User: The target is a DUF2815 domain-containing protein: MKIKLKDVRLAFPQLFEAKSVNGGAEAFSASFIMGPNHPSIAEVNAAIEQVAKDKWGAKSADILKGLRAQDRVCLHNGDTKTQYEGFEGNFFVSTSSKIRPLVADKDGSALSPSDGKPYSGCYVYATIELWAQDNSFGKRVNAEVKTVQFFRDGDAFTGGSRPADPDDIEDLTAGADAGALA

The starting nanobody, numbered sequentially like the target, is: QVQLVESGGGLVQAGGSLRLSCAASGFTDIILEEGWYRQAPGKEREFVAAIDVFGGTTYYADSVKGRFTISRDNAKNTVYLQMNSLKPEDTAVYYCAVNVLTGRGRPSSEVYWGQGTQVTVSS

Structure prediction before any mutation:
Amino acid sequence: MKIKLKDVRLAFPQLFEAKSVNGGAEAFSASFIMGPNHPSIAEVNAAIEQVAKDKWGAKSADILKGLRAQDRVCLHNGDTKTQYEGFEGNFFVSTSSKIRPLVADKDGSALSPSDGKPYSGCYVYATIELWAQDNSFGKRVNAEVKTVQFFRDGDAFTGGSRPADPDDIEDLTAGADAGALA
Amino acid sequence: QVQLVESGGGLVQAGGSLRLSCAASGFTDIILEEGWYRQAPGKEREFVAAIDVFGGTTYYADSVKGRFTISRDNAKNTVYLQMNSLKPEDTAVYYCAVNVLTGRGRPSSEVYWGQGTQVTVSS
Repeated sequence: MKIKLKDVRLAFPQLFEAKSVNGGAEAFSASFIMGPNHPSIAEVNAAIEQVAKDKWGAKSADILKGLRAQDRVCLHNGDTKTQYEGFEGNFFVSTSSKIRPLVADKDGSALSPSDGKPYSGCYVYATIELWAQDNSFGKRVNAEVKTVQFFRDGDAFTGGSRPADPDDIEDLTAGADAGALA
Repeated sequence: QVQLVESGGGLVQAGGSLRLSCAASGFTDIILEEGWYRQAPGKEREFVAAIDVFGGTTYYADSVKGRFTISRDNAKNTVYLQMNSLKPEDTAVYYCAVNVLTGRGRPSSEVYWGQGTQVTVSS
């Protein structure tokens, strides 16, 4: 199920180059931060519920209660990430993709790494696709990033965007090194 | 060539500790989660612990919370299960598992399993 997040704050973008994580394939990724009163939170929650209902039917409400308690949905409480700027007191959506997302400027024109945007801490519109996982590993509601469109400037995240060791970032997170240089 | 290489199993007395390792390599799909399951004789395979690659969140079965810790060594692309305060009930074959993102048009996922390592906790 596709939805649009509007005027959300971008964190940890790996949008132009993919990066290998845990011996897996290279991936694109991003997190989208929303203040507690942001209208997109209700839209994400409605999409989670719809995807879960489509997958698990009448049991979906009980299953989701368990998944939310275990943090196994794509919408997370930012108070679990207080070591990073912008997360405390907020919610965020975590996303990944095998395919490079479409990255555009406010006017819809394509962006490249040399344009310096979108950057960690700026505000974007994003299209994400939610999907329900149900396999022997377990149940989960995931999000794939499809498009990211620059909307407006914000205070850049610099000190909180990287672990203490740059080599650890290459092993821990998906995406290319372009985001790691920021 | 997808490979999951488990190590660190063995025999230990109740109250003892073991550290299991799982090295993942050769995957052509994105790893979403990596973790541990176990199966005792005559029982169904059960979840033990996992780590979410992109969120960094760790998960534990209620039966192991506070005793087991999952962690990752980024330099070695290896996930560990530190098992403390072991009980005879922890005796099982422990399987490394990797949940990968698949699908060519719509997102989907698949699970890959290691061959397992025996953990035996004597009373």

Advisor: However plausible they seem, all structures and binding effects here are predictions, not measurements.

User: The nanobody's Phe54, in CDR2, packs against target Ala27, Ser29 and Ser96, while its Arg106, in CDR3, has no steady partner. Are Phe54Ile and Arg106Thr tolerated together?

Advisor: No, predicted affinity falls, and the mutant has no reliable binding pose. Losing the ring's packing could be responsible, but this pair cannot establish that.

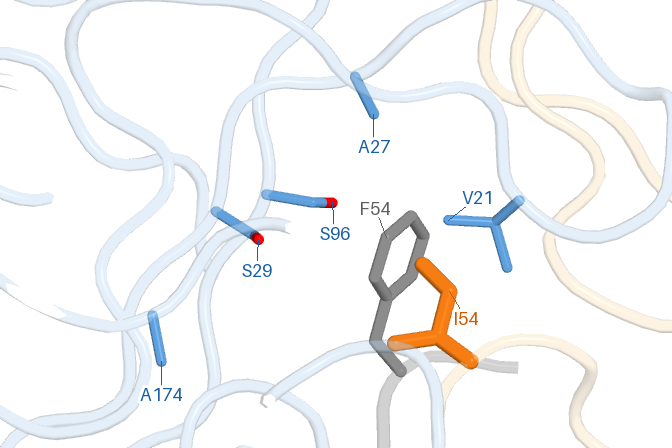
Phe54Ile near target Ala27, Ser29 and Ser96, with the old side chain gray, the new one orange and target residues blue. Each close-up shows one of several predicted models, with close polar atoms joined by dashes; the text counts only contacts that most of the models share.

User: Does Arg106Thr alone cost us any binding?

Advisor: No, predicted binding holds. Threonine finds no steady partner either, which points to Phe54Ile as the earlier problem. The starting design remains the baseline.

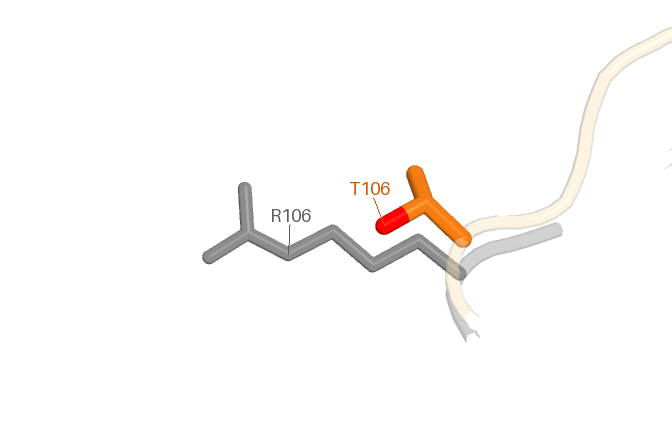
Arg106Thr, with no target residue close enough to draw.

User: Ser108 in CDR3 only grazes target Trp131. Is binding impaired by Ser108Thr?

Advisor: No, it is predicted to be preserved. Threonine grazes Trp131 too, so its extra methyl apparently adds little. The baseline stays.

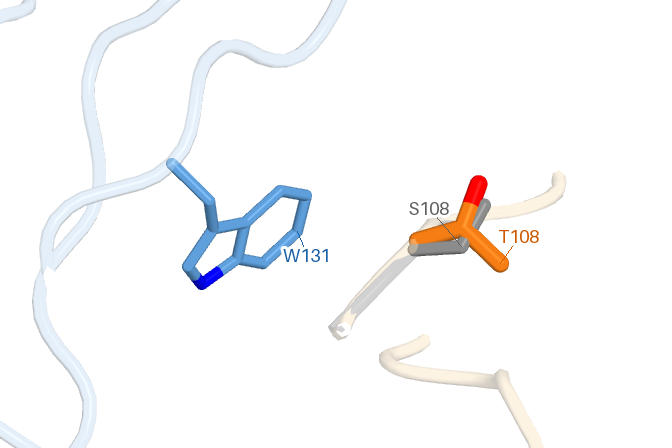
Ser108Thr beside target Trp131.

User: Gly55 in CDR2 hydrogen-bonds through its backbone to target Lys81. Is Gly55Glu tolerated alongside Ser108Thr?

Advisor: Yes, predicted affinity even improves, making this the baseline. The pose shifts, and Glu55 forms a salt bridge with target Lys81, hydrogen-bonds to Ser94 and packs against Phe92 and Ser94. Since Ser108Thr alone was neutral, the gain probably comes from glutamate reaching partners that glycine cannot.

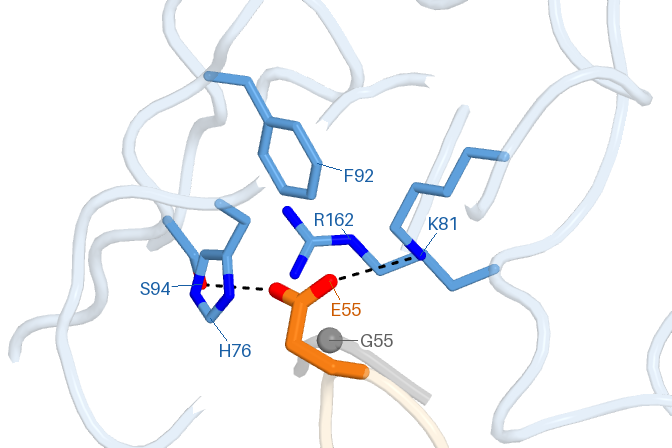
Gly55Glu among target His76, Lys81, Phe92 and Ser94.

User: Nearby Val53 touches target Val21 and Asn22. Does Val53Thr with Glu55Arg, which replaces that salt-bridging residue, cost us anything?

Advisor: Yes, modelled binding weakens. Thr53 keeps both neighbors. In a shifted pose, Arg55 pairs with target Asp71 and hydrogen-bonds to His76, but loses the Lys81 salt bridge and approaches Arg140. Charge repulsion may outweigh the new bonds, though Val53Thr could contribute.

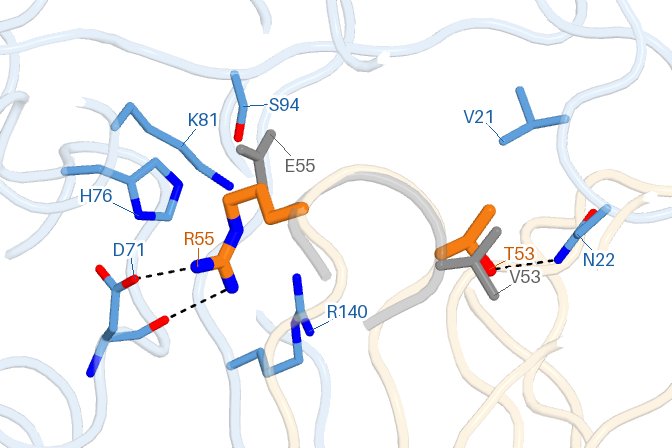
Glu55Arg and Val53Thr near target Asn22, Asp71, Lys81 and Arg140.

User: Ser109 in CDR3 rests against target Trp131 and hydrogen-bonds to Asn135. Is binding impaired by Ser109Asp?

Advisor: Yes, it is predicted to weaken. Aspartate keeps both interactions, so the contacts don't explain the loss.

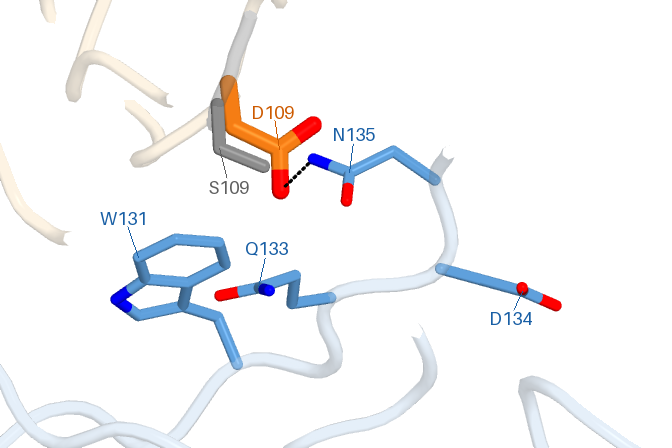
Ser109Asp beside target Trp131 and Asn135.

User: Gly35 in CDR1 brushes target Phe137. Tyr59 in CDR2 packs against target Gln70 and Arg72 and hydrogen-bonds to the Gln70 and Asp71 backbone. Are Gly35Met and Tyr59Gly tolerated?

Advisor: No, predicted affinity drops sharply, with no dependable pose. Glycine removes the tyrosine's ring and hydroxyl, while methionine may crowd a tight spot. Either could be responsible.

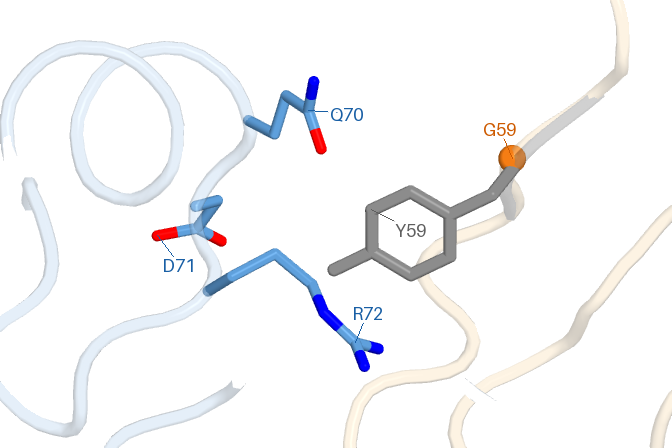
Tyr59Gly, overlaid on the baseline pose, near target Gln70, Asp71 and Arg72.

User: Asn99 in CDR3 hydrogen-bonds to target Gln133 and Asn135 and lies against Phe137. Does Asn99Trp cost us binding?

Advisor: Yes, the predicted loss is large, and no convincing pose emerges. The bulky indole probably cannot fit there or reproduce the amide's hydrogen bonds.

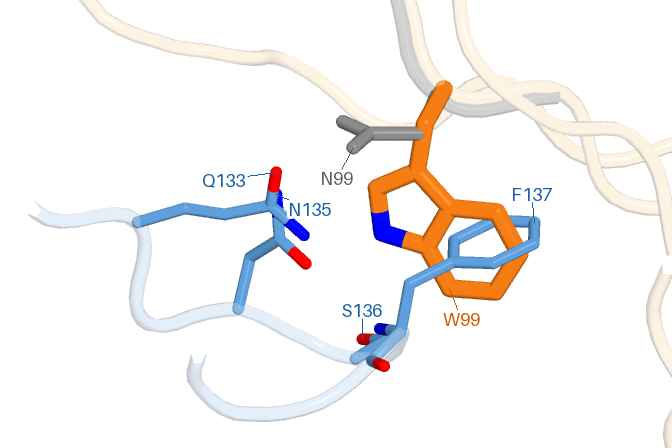
Asn99Trp, overlaid on the baseline pose, near target Gln133, Asn135 and Phe137.

User: Phe54 now touches target Val21, Ala27, Ser29 and Ser96. Gly56 has no steady partner, and Val98 in CDR3 skims target Phe137. Is binding impaired by Phe54Leu, Gly56Ser and Val98Thr together?

Advisor: Yes, computed binding declines. Leu54 keeps target Val21 and reaches Arg162 and Asn22, but leaves the other three. Ser56 hydrogen-bonds to target Asn22, and Thr98 still skims Phe137. As with isoleucine, the aromatic ring may be missed, although three substitutions blur the cause.

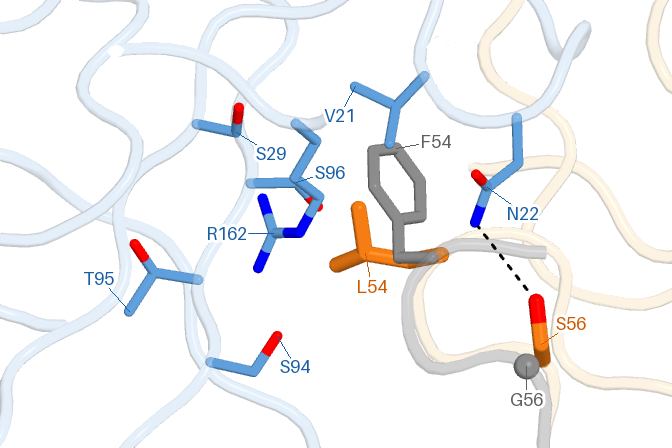
Phe54Leu and Gly56Ser near target Val21, Asn22, Ser96 and Arg162.

User: Thr57 in CDR2 lightly touches target Asp71, Thr102 in CDR3 grazes target Lys98, and Arg106 has no steady contact. Are Thr57Asn, Thr102Ser and Arg106Thr tolerated?

Advisor: Yes, predicted affinity rises, and all three enter the baseline. Asn57 hydrogen-bonds to target Asp71, while Ser102 and Thr106 engage no more than their predecessors. The amide's bond is a plausible cause, but it isn't isolated, and packing shifts elsewhere too.

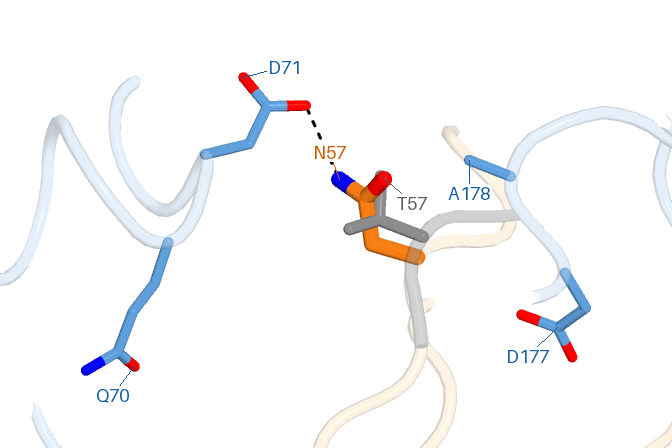
Thr57Asn near target Gln70 and Asp71.

User: Glu55 currently contacts target His76, Lys81, Phe92 and Ser94, while Thr106 has no steady partner. Does Glu55Gly with Thr106Ile cost us anything?

Advisor: Yes, predicted binding falls steeply. Gly55 offers only a backbone hydrogen bond to target Lys81, and Ile106 engages nothing steadily. Losing glutamate's salt bridge and packing is the likelier cause, mirroring the earlier gain.

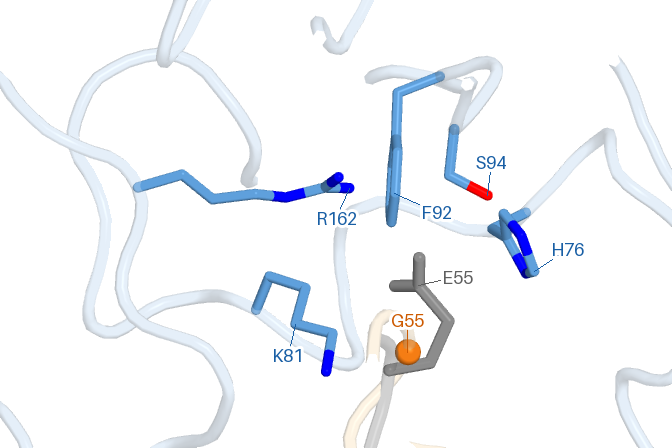
Glu55Gly among target His76, Lys81, Phe92 and Ser94.

User: Asn57 hydrogen-bonds to target Asp71, and neighboring Thr58 has no steady contact. Is binding impaired by Asn57Asp with Thr58Ser?

Advisor: Yes, severely, in the prediction. Asp57 replaces the hydrogen bond with a negative charge beside target Asp71, and the nanobody's Tyr59 loses target Gln70. Ser58 makes no steady contact, so repulsion between the carboxylates is the likelier explanation.

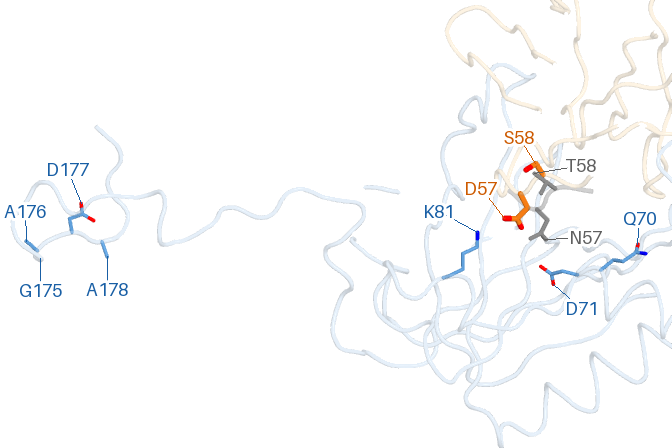
Asn57Asp and Thr58Ser near target Gln70 and Asp71.

User: Leu101 in CDR3 packs against target Lys98 and Trp131. Is Leu101Gln tolerated without loss of affinity?

Advisor: Yes, predicted affinity improves, and this becomes the baseline. Gln101 gives up target Lys98 but keeps Trp131 and adds a hydrogen bond to Glu144. Glutamine seems to suit this mixed surface, packing with its carbon chain and bonding with its amide.

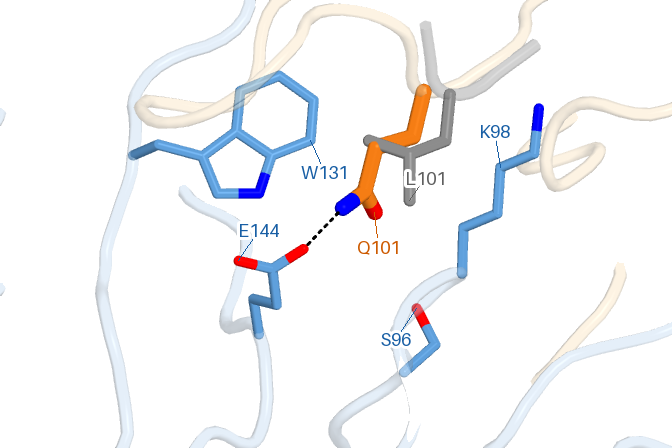
Leu101Gln among target Lys98, Trp131 and Glu144.

User: Ile31 in CDR1 touches target Ala25. Gly35 brushes target Phe137, and Ala97 in CDR3 packs against it. Do Ile31Met, Gly35Val and Ala97Val cost us binding?

Advisor: Yes, the predicted cost is heavy, with no trustworthy pose. Two larger side chains may crowd target Phe137. That would fit the Gly35Met mutant, though none of these substitutions is isolated.

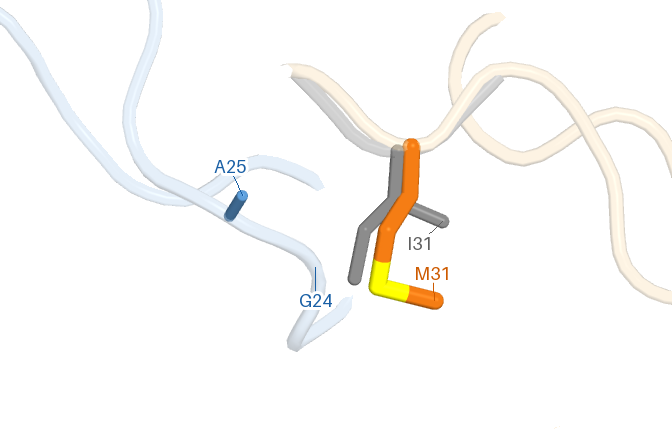
Ile31Met near target Gly24 and Ala25.

User: Asn99 still bonds to target Gln133 and Asn135 and touches Phe137. Is binding impaired by Asn99Leu?

Advisor: Yes, modelled binding is far weaker. Leucine packs against target Gln133 and Phe137 but makes neither hydrogen bond. Since it is close to asparagine in size, this and the tryptophan result suggest that the polar amide matters.

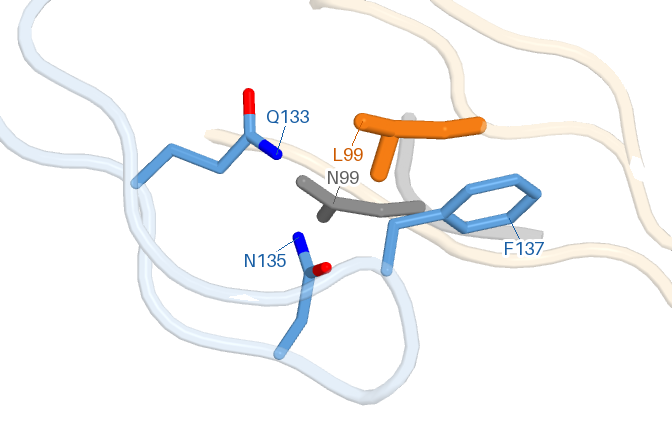
Asn99Leu beside target Gln133, Asn135 and Phe137.

User: Thr106 now just grazes target Glu129. Is Thr106Pro tolerated?

Advisor: Yes, with predicted affinity essentially unchanged. Proline has no steady target contact, consistent with a peripheral position. The baseline keeps threonine.

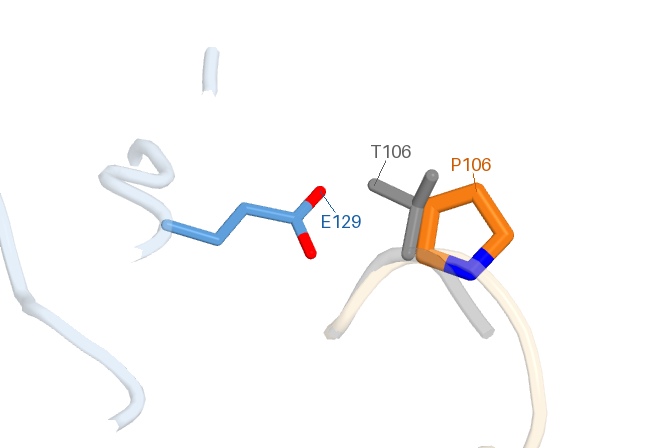
Thr106Pro near target Glu129.

User: Which design is best overall?

Advisor: The baseline carrying Gly55Glu, Thr57Asn, Leu101Gln, Thr102Ser, Arg106Thr and Ser108Thr has a confidently modelled interface and is predicted to bind far better than the start: QVQLVESGGGLVQAGGSLRLSCAASGFTDIILEEGWYRQAPGKEREFVAAIDVFEGNTYYADSVKGRFTISRDNAKNTVYLQMNSLKPEDTAVYYCAVNVQSGRGTPTSEVYWGQGTQVTVSS

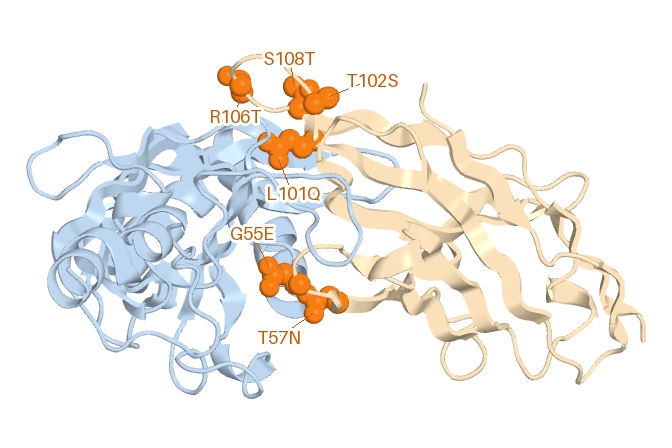
The final complex, with the target pale blue, the nanobody pale orange and side chains differing from the start as orange spheres.

User: What does this target want from a binder?

Advisor: The predictions favor polar side chains matched to their partners. In CDR2, that means Glu55 for target Lys81 and Ser94, and probably the neutral Asn57 for target Asp71. In CDR3, it means Asn99 for target Gln133 and Asn135, Gln101 for target Trp131 and Glu144, and uncharged Ser109. Aromatic Phe54 and Tyr59 appear worth keeping. The nanobody's Asp29, Glu33 and Asp52 form modelled salt bridges with target Lys98, Arg72 and Arg140, but were never varied.

Positions 106 and 108 look permissive. The predictions argue against hydrophobic replacements at 99 and aspartate at 109. On the evidence of combined substitutions, they also disfavor arginine or glycine at 55, an acid at 57, and added bulk at 35 and 97 beside target Phe137.